# Tuning a minibinder against a DUF2442 domain-containing protein

The target, a DUF2442 domain-containing protein from Aggregatilinea: MIGRIKKRDEPVAVDLSNGRVAITLRDGRIVSMPISFFTWLDKATPEQQANFEIYPDEIFWPDLEDGIDMYAFITGTWAKKRNVSEVG

The starting 70-residue minibinder: SPYPIRLPRSELEELYKKYRGYNEEEIYPVLLRMVRNDPEVEGYSEEVIENQARAFTSRYLRFREKIDAQ

In silico complex, binder last:
């Protein structure tokens, strides 16, 4: 099965205050990460940050041509690599 | 994206021109090969590469749907 988001895990709200990306899921859980983890978002203007679209599997910022994949956000499986995490 | 490769609009437009008729199961292998062959994925796990390709597939299909609706 190609990485589909379960209904209960679909995002319904995004909050960018307090230096975090906080995403509320359909079942009421809130998952958050420091905004600094998403450097492309962190360096954007507040106007750019506010212009997002919520999809079942992604939060997308059209002005930035980038987004946050919900599977990765919930599972924490992004950005893990043997060499880059050690070297930077 | 939390993933190593970006997918700018220009690349979405090229994918649309070449693969508009492909369904999800047909386009995923194309995007997976594209991700695997990108030098920016050097050192990333196969799990990350596959997840990147799944994210690209979803974003591409959404982009295509928007274009087709215009």

The site combined an acidic patch on the target's strands (Glu53, Glu58, Asp66 and Asp69, with Asp57 in a loop) and a more hydrophobic surface around Tyr71, Thr77 and Trp78. The binder laid its third helix across both, with loops reaching in alongside.

All structures and binding effects described here came from computational prediction, not from experiments. Each mutant was built on and compared with the incumbent, the best design up to that point.

## 1. N51Y and R59W

Under N51Y and R59W, predicted affinity fell sharply. No reliable complex emerged. Binder Asn51 had rested against target Tyr71, while binder Arg59 had paired with target Glu58 and leaned on Phe60. Added bulk or lost charge could have been responsible.

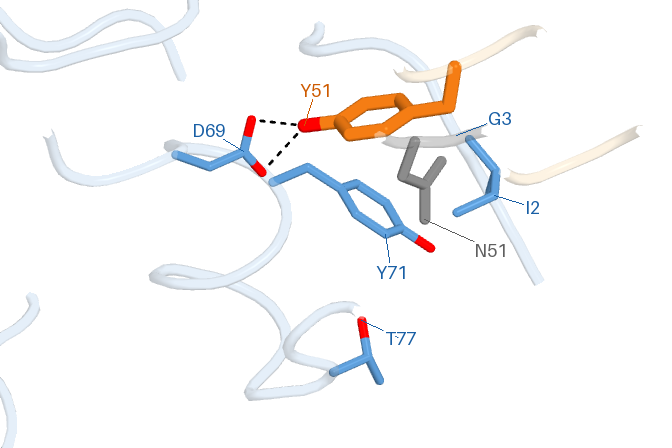
N51Y near target Asp69, Tyr71 and Thr77, with the old side chain gray, the new one orange and target residues blue. Throughout, dashed lines are the polar contacts of just the one model drawn; only those that persist from model to model count as bonds in the text.

## 2. Y44F and N51E

Y44F with N51E produced much weaker modelled binding. The binder could not be placed with confidence. Its Tyr44, which had lain against target Ala79 and Lys81, lost only a hydroxyl. I suspected the new Glu51 more, since it brought negative charge near target Asp69, but neither change was tested alone.

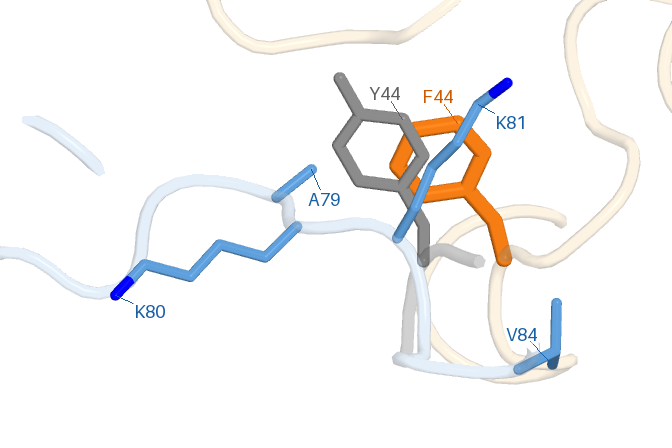
Y44F beside target Ala79, Lys80, Lys81 and Val84.

## 3. E47Y and R62K

With E47Y and R62K in the binder, expected affinity dropped steeply. The binding mode became uncertain. Binder Glu47 had touched target Thr77, and binder Arg62 had lain against target Tyr55 while bridging Asp57 and Glu58. Lysine keeps the charge but lacks the flat, branched guanidinium suited to such a site, although Tyr47 may also have hurt.

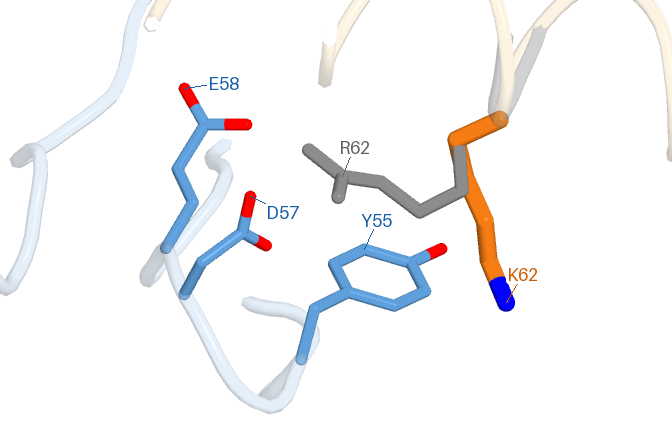
R62K near target Tyr55, Asp57 and Glu58, with the mutant laid onto the earlier design's pose.

## 4. E47R

For E47R, the prediction was a decline from the incumbent. Binder Arg47 only grazed target Thr77, where glutamate had sat snugly. A new backbone hydrogen bond from binder Pro2 to target Ala79 apparently did not compensate. Positive charge may be unwelcome so near the target's Lys80.

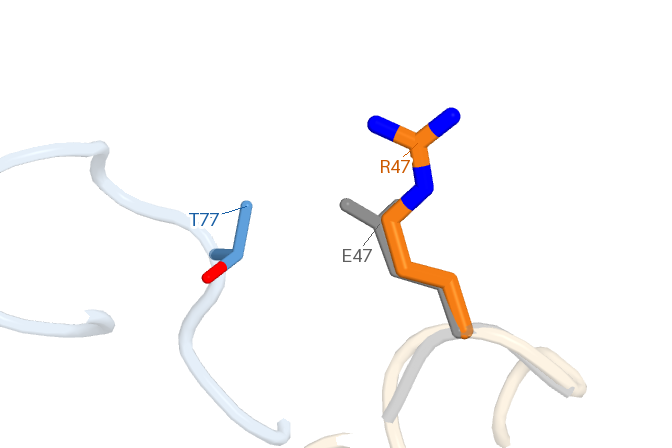
E47R beside target Thr77.

## 5. V48L

With V48L applied, binding was expected to persist about unchanged. Binder Val48 had skimmed target Thr77 and Ala79. The longer leucine settled against Ala79, and binder Asn51 gained a hydrogen bond to target Asp69, without net benefit. The starting design remained the incumbent.

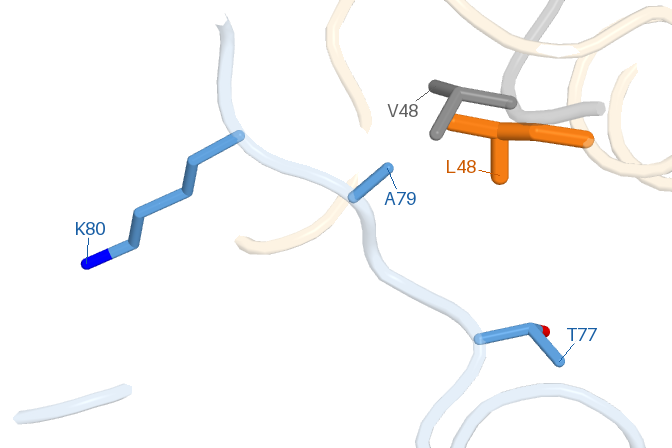
V48L near target Thr77, Ala79 and Lys80.

## 6. E40A

Introduced into the incumbent, E40A produced a gain in predicted binding. Neither glutamate nor alanine at this binder loop position held a steady target contact. Nearby, however, binder Ser45 began hydrogen bonding to the backbone of target Lys80, and binder Glu47 formed a salt bridge with that lysine. The change probably let the loop settle differently, and it was carried forward.

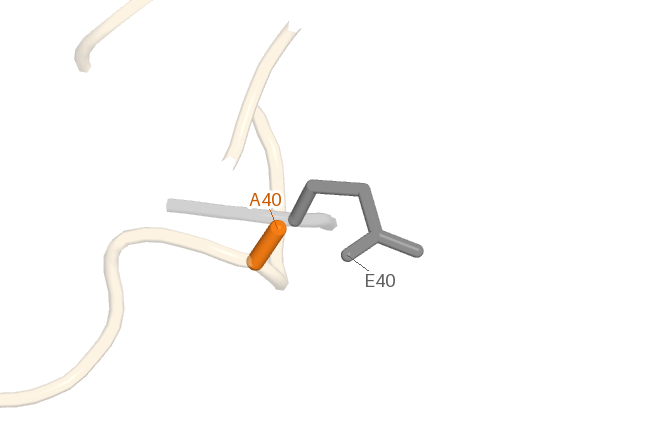
E40A, with no target residue close enough to draw.

## 7. N51I and R54Q

Under N51I and R54Q, computed affinity held roughly steady. Binder Ile51 kept the contact with target Tyr71 but gave up asparagine's hydrogen bond to Asp69. Binder Arg54 had rested on target Ile2, whereas glutamine met Met1 and hydrogen bonded to Arg4. These trades may have cancelled, and the pair was not kept.

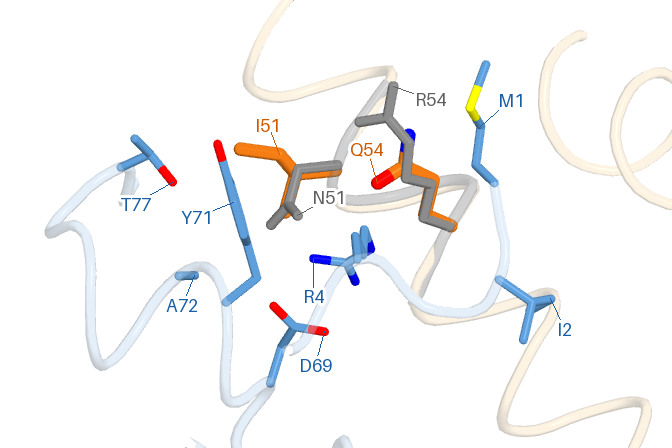
N51I and R54Q among target Met1, Ile2, Arg4, Asp69 and Tyr71.

## 8. S1G

S1G left modelled binding essentially unaltered. Binder Ser1 had brushed target Trp40 and Asp66, and glycine brushed Trp40 and Trp78, while binder Tyr3 picked up target Ala72. The serine side chain seemed to contribute little, and the incumbent stayed.

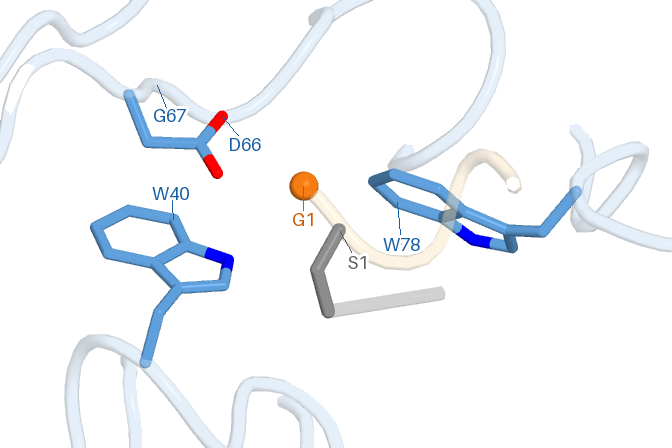
S1G near target Trp40, Asp66, Gly67 and Trp78, with the old binder laid onto the new pose.

## 9. Y28E and S58A

With Y28E and S58A in the binder, predicted affinity fell. Binder Tyr28 had covered target Ile2, but glutamate found no lasting partner. Binder Ala58 lacked the hydroxyl that had bonded to target Asp57. The binder's Glu24 also left target Ile2, and its Ser45 let go of the Lys80 backbone. Either change could have caused the decline.

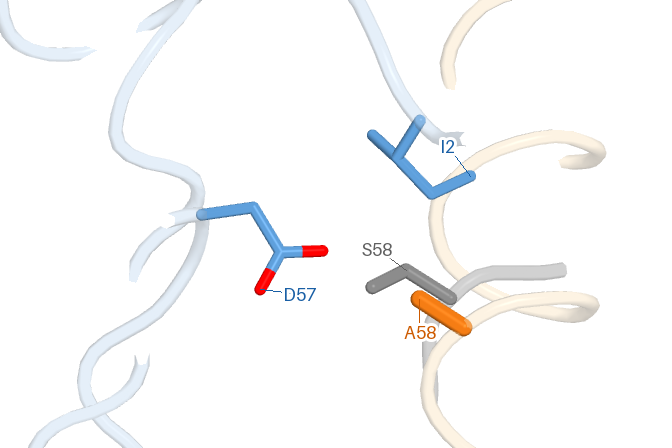
S58A near target Ile2 and Asp57.

## 10. E11K and Q52N

E11K with Q52N registered as a computed decline from the incumbent. Neither binder position engaged the target steadily, before or after. Contacts shifted at the binder's N-terminus, and the bond between the backbones of binder Ser45 and target Lys80 disappeared. The contacts did not reveal how these changes caused that.

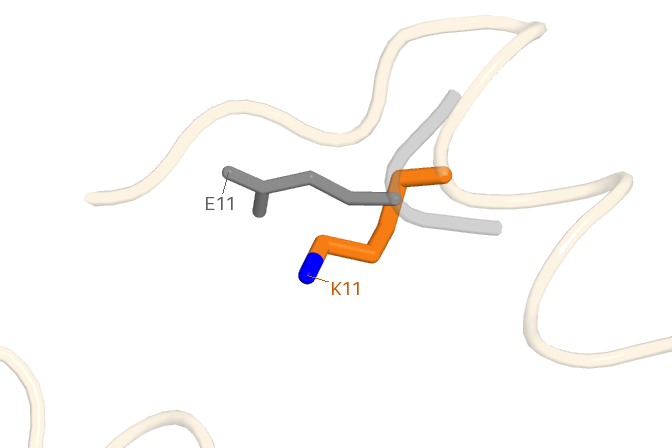
E11K, with no target residue near enough to show.

## 11. V48W and R62K

With V48W and R62K applied, binding was expected to weaken drastically. The prediction settled on no dependable arrangement. Binder Val48 had by now nestled against target Trp78, Ala79 and Lys80, where tryptophan may have been too large. Replacing binder Arg62 again put its contacts with target Tyr55, Asp57 and Glu58 at risk.

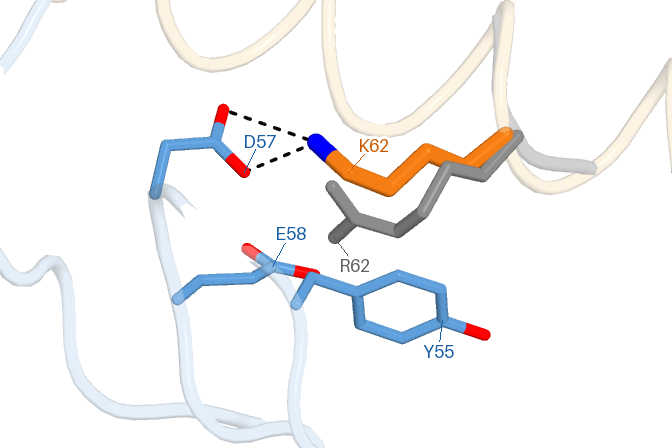
R62K beside target Tyr55, Asp57 and Glu58.

## 12. S1Q and E24V

Introduced together, S1Q and E24V produced a loss in predicted binding. Binder Gln1 was as loosely engaged as serine, now near target Phe37 and Thr39. Binder Glu24 had lain against target Ile2, but the shorter valine scarcely reached Met1. The binder also lost its Ser45 bonds to target Lys80 and its Glu47 contact with Thr77, which may have outweighed gains elsewhere.

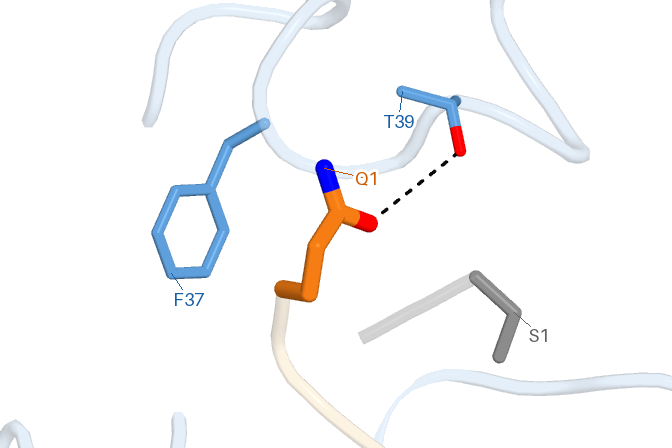
S1Q near target Phe37 and Thr39, with the old binder laid onto the new pose.

## 13. E47P

Under E47P, modelled affinity went down. Binder Glu47 had touched target Thr77 and paired with Lys80; proline did neither, and the neighbouring Ser45 lost its backbone bonds to that lysine. Proline may also have disturbed the helix. Taken with E47R, this suggested that glutamate's reach and charge suited the position.

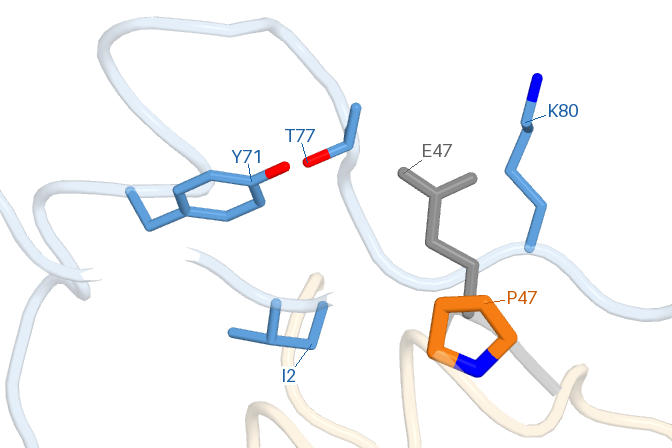
E47P near target Ile2, Tyr71, Thr77 and Lys80.

## 14. R62T

R62T produced far weaker predicted binding. This change alone left no trustworthy complex. Short, neutral threonine could not be expected to bridge target Asp57 and Glu58 or cover Tyr55. That marked binder Arg62 as a likely anchor, and made R62K a suspect in mutants 3 and 11.

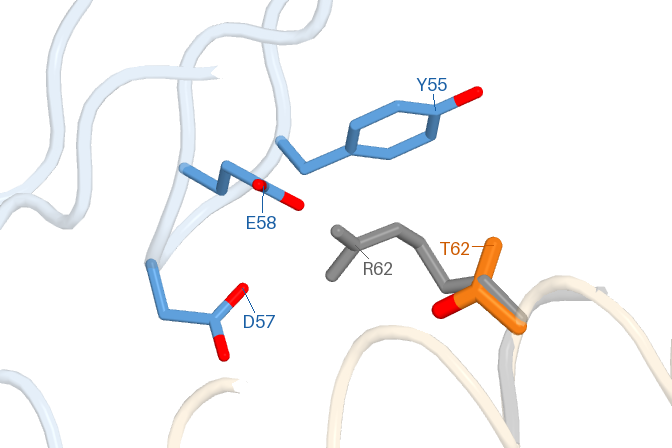
R62T near target Tyr55, Asp57 and Glu58, with the mutant laid onto the earlier design's pose.

## 15. R9K and N51V

With R9K and N51V in the binder, expected affinity rose. Binder Lys9, like the arginine before it, only skirted target Glu65. Binder Val51 surrendered the hydrogen bond to target Asp69 but fitted against both Tyr71 and Thr77, and binder Glu24 gained a salt bridge to target Arg4. A compact hydrophobe at 51 was the likelier cause, though it was not isolated. Both changes were carried forward.

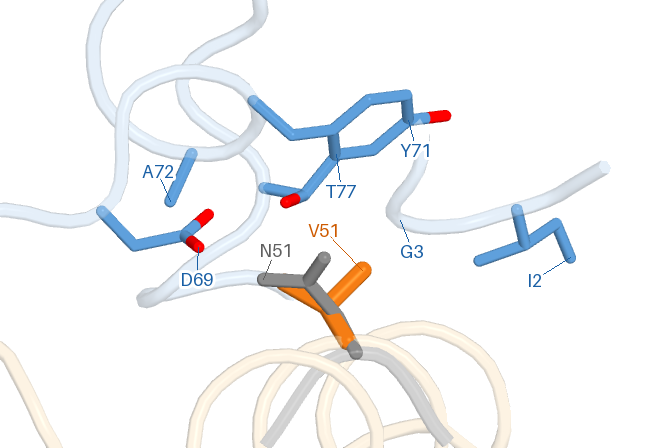
N51V among target Ile2, Asp69, Tyr71 and Thr77.

## 16. S10K and D38N

For S10K with D38N, the prediction was an improvement over the incumbent. Neither binder position made stable target contact in either form. Elsewhere, binder Glu24 and Tyr28 closed onto target Met1, and binder Val51 reached target Ile2. Both changes made the binder more positive, which might suit the acidic patch, but the contacts gave no direct explanation. Both were kept.

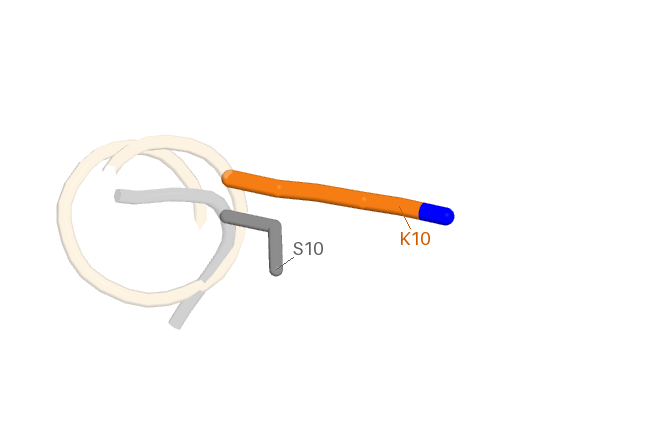
S10K, with no target residue within drawing range.

## 17. R6K and R54A

With R6K and R54A applied, binding was expected to weaken. Binder Arg6 had bonded to target Glu65 and the Leu64 backbone, whereas lysine paired only with Asp66. Binder Arg54 had by now stretched along target Met1 to Arg4 and bridged Asp57 and Asp69; alanine hardly reached Ile2. The binder's loop also lost backbone bonds to target Lys80 and Arg82.

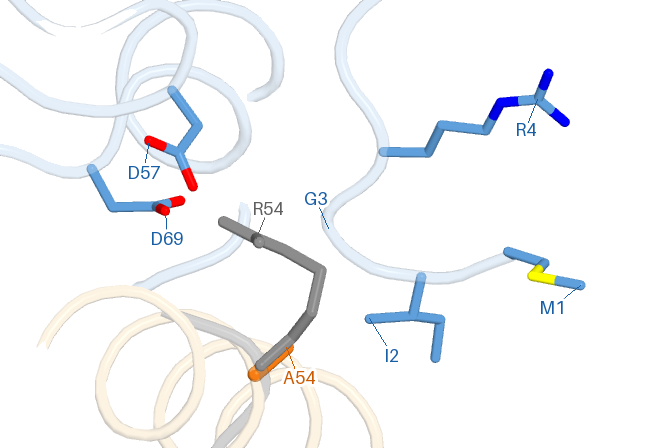
R54A near target Met1, Ile2, Gly3, Arg4, Asp57 and Asp69.

## 18. R6K and N37A

Introduced into the incumbent, R6K and N37A produced a loss in computed binding. Binder Lys6 again traded target Leu64 and Glu65 for Asp66, while binder position 37 had no regular target contact as either residue. The repeat pointed toward R6K, perhaps because lysine cannot match arginine's spread of hydrogen bond donors, though it was never tested alone.

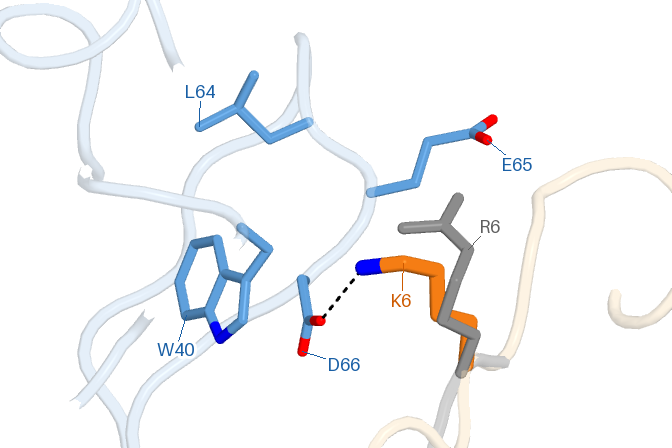
R6K near target Trp40, Leu64, Glu65 and Asp66.

## The final design and the target's preferences

The best design was mutant 16, carrying R9K, S10K, D38N, E40A and N51V: SPYPIRLPKKELEELYKKYRGYNEEEIYPVLLRMVRNNPAVEGYSEEVIEVQARAFTSRYLRFREKIDAQ

Its interface was modelled with confidence, and it was predicted to bind far better than the starting design.

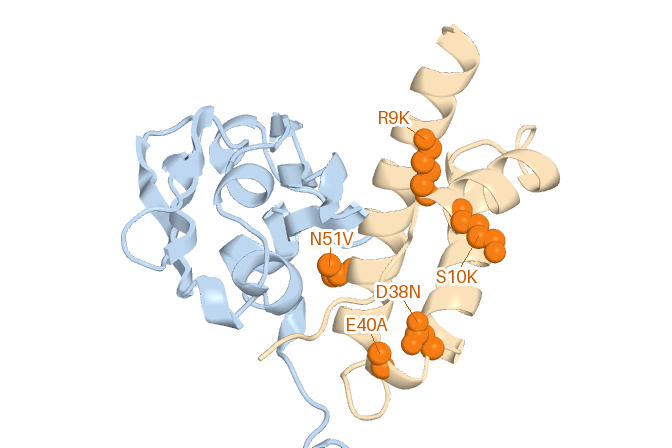
The final complex, with the target pale blue, the binder pale orange and side chains that differ from the start as orange spheres.

The predictions favored a basic face on the binder's third helix, opposite the target's acidic strands. Arg62 had the clearest support, spanning target Tyr55, Asp57 and Glu58. Binder Arg59, Lys66 and Ser58 added salt bridges and hydrogen bonds beside it. Binder Arg54 reached both the target's N-terminus and its aspartates, although glutamine had been tolerated there earlier alongside N51I. Arginine also looked preferable at binder position 6, facing target Leu64 and Glu65.

Toward target Tyr71, Thr77 and Trp78, the predictions favored modest hydrophobes: valine at binder position 51, and valine or leucine at 48. They also favored binder Glu47 opposite target Lys80, binder Glu24 and Tyr28 against the target's N-terminus, and a loop that held binder Ser45 against the Lys80 backbone.

The changes to avoid were replacing binder Arg62 and putting arginine or proline at 47. Large aromatics at 48, 51 or 59 and an acid at 51 also looked risky, though each appeared only in a double mutant. Positions outside the interface deserved attention too, since most of the retained changes made little or no direct contact with the target.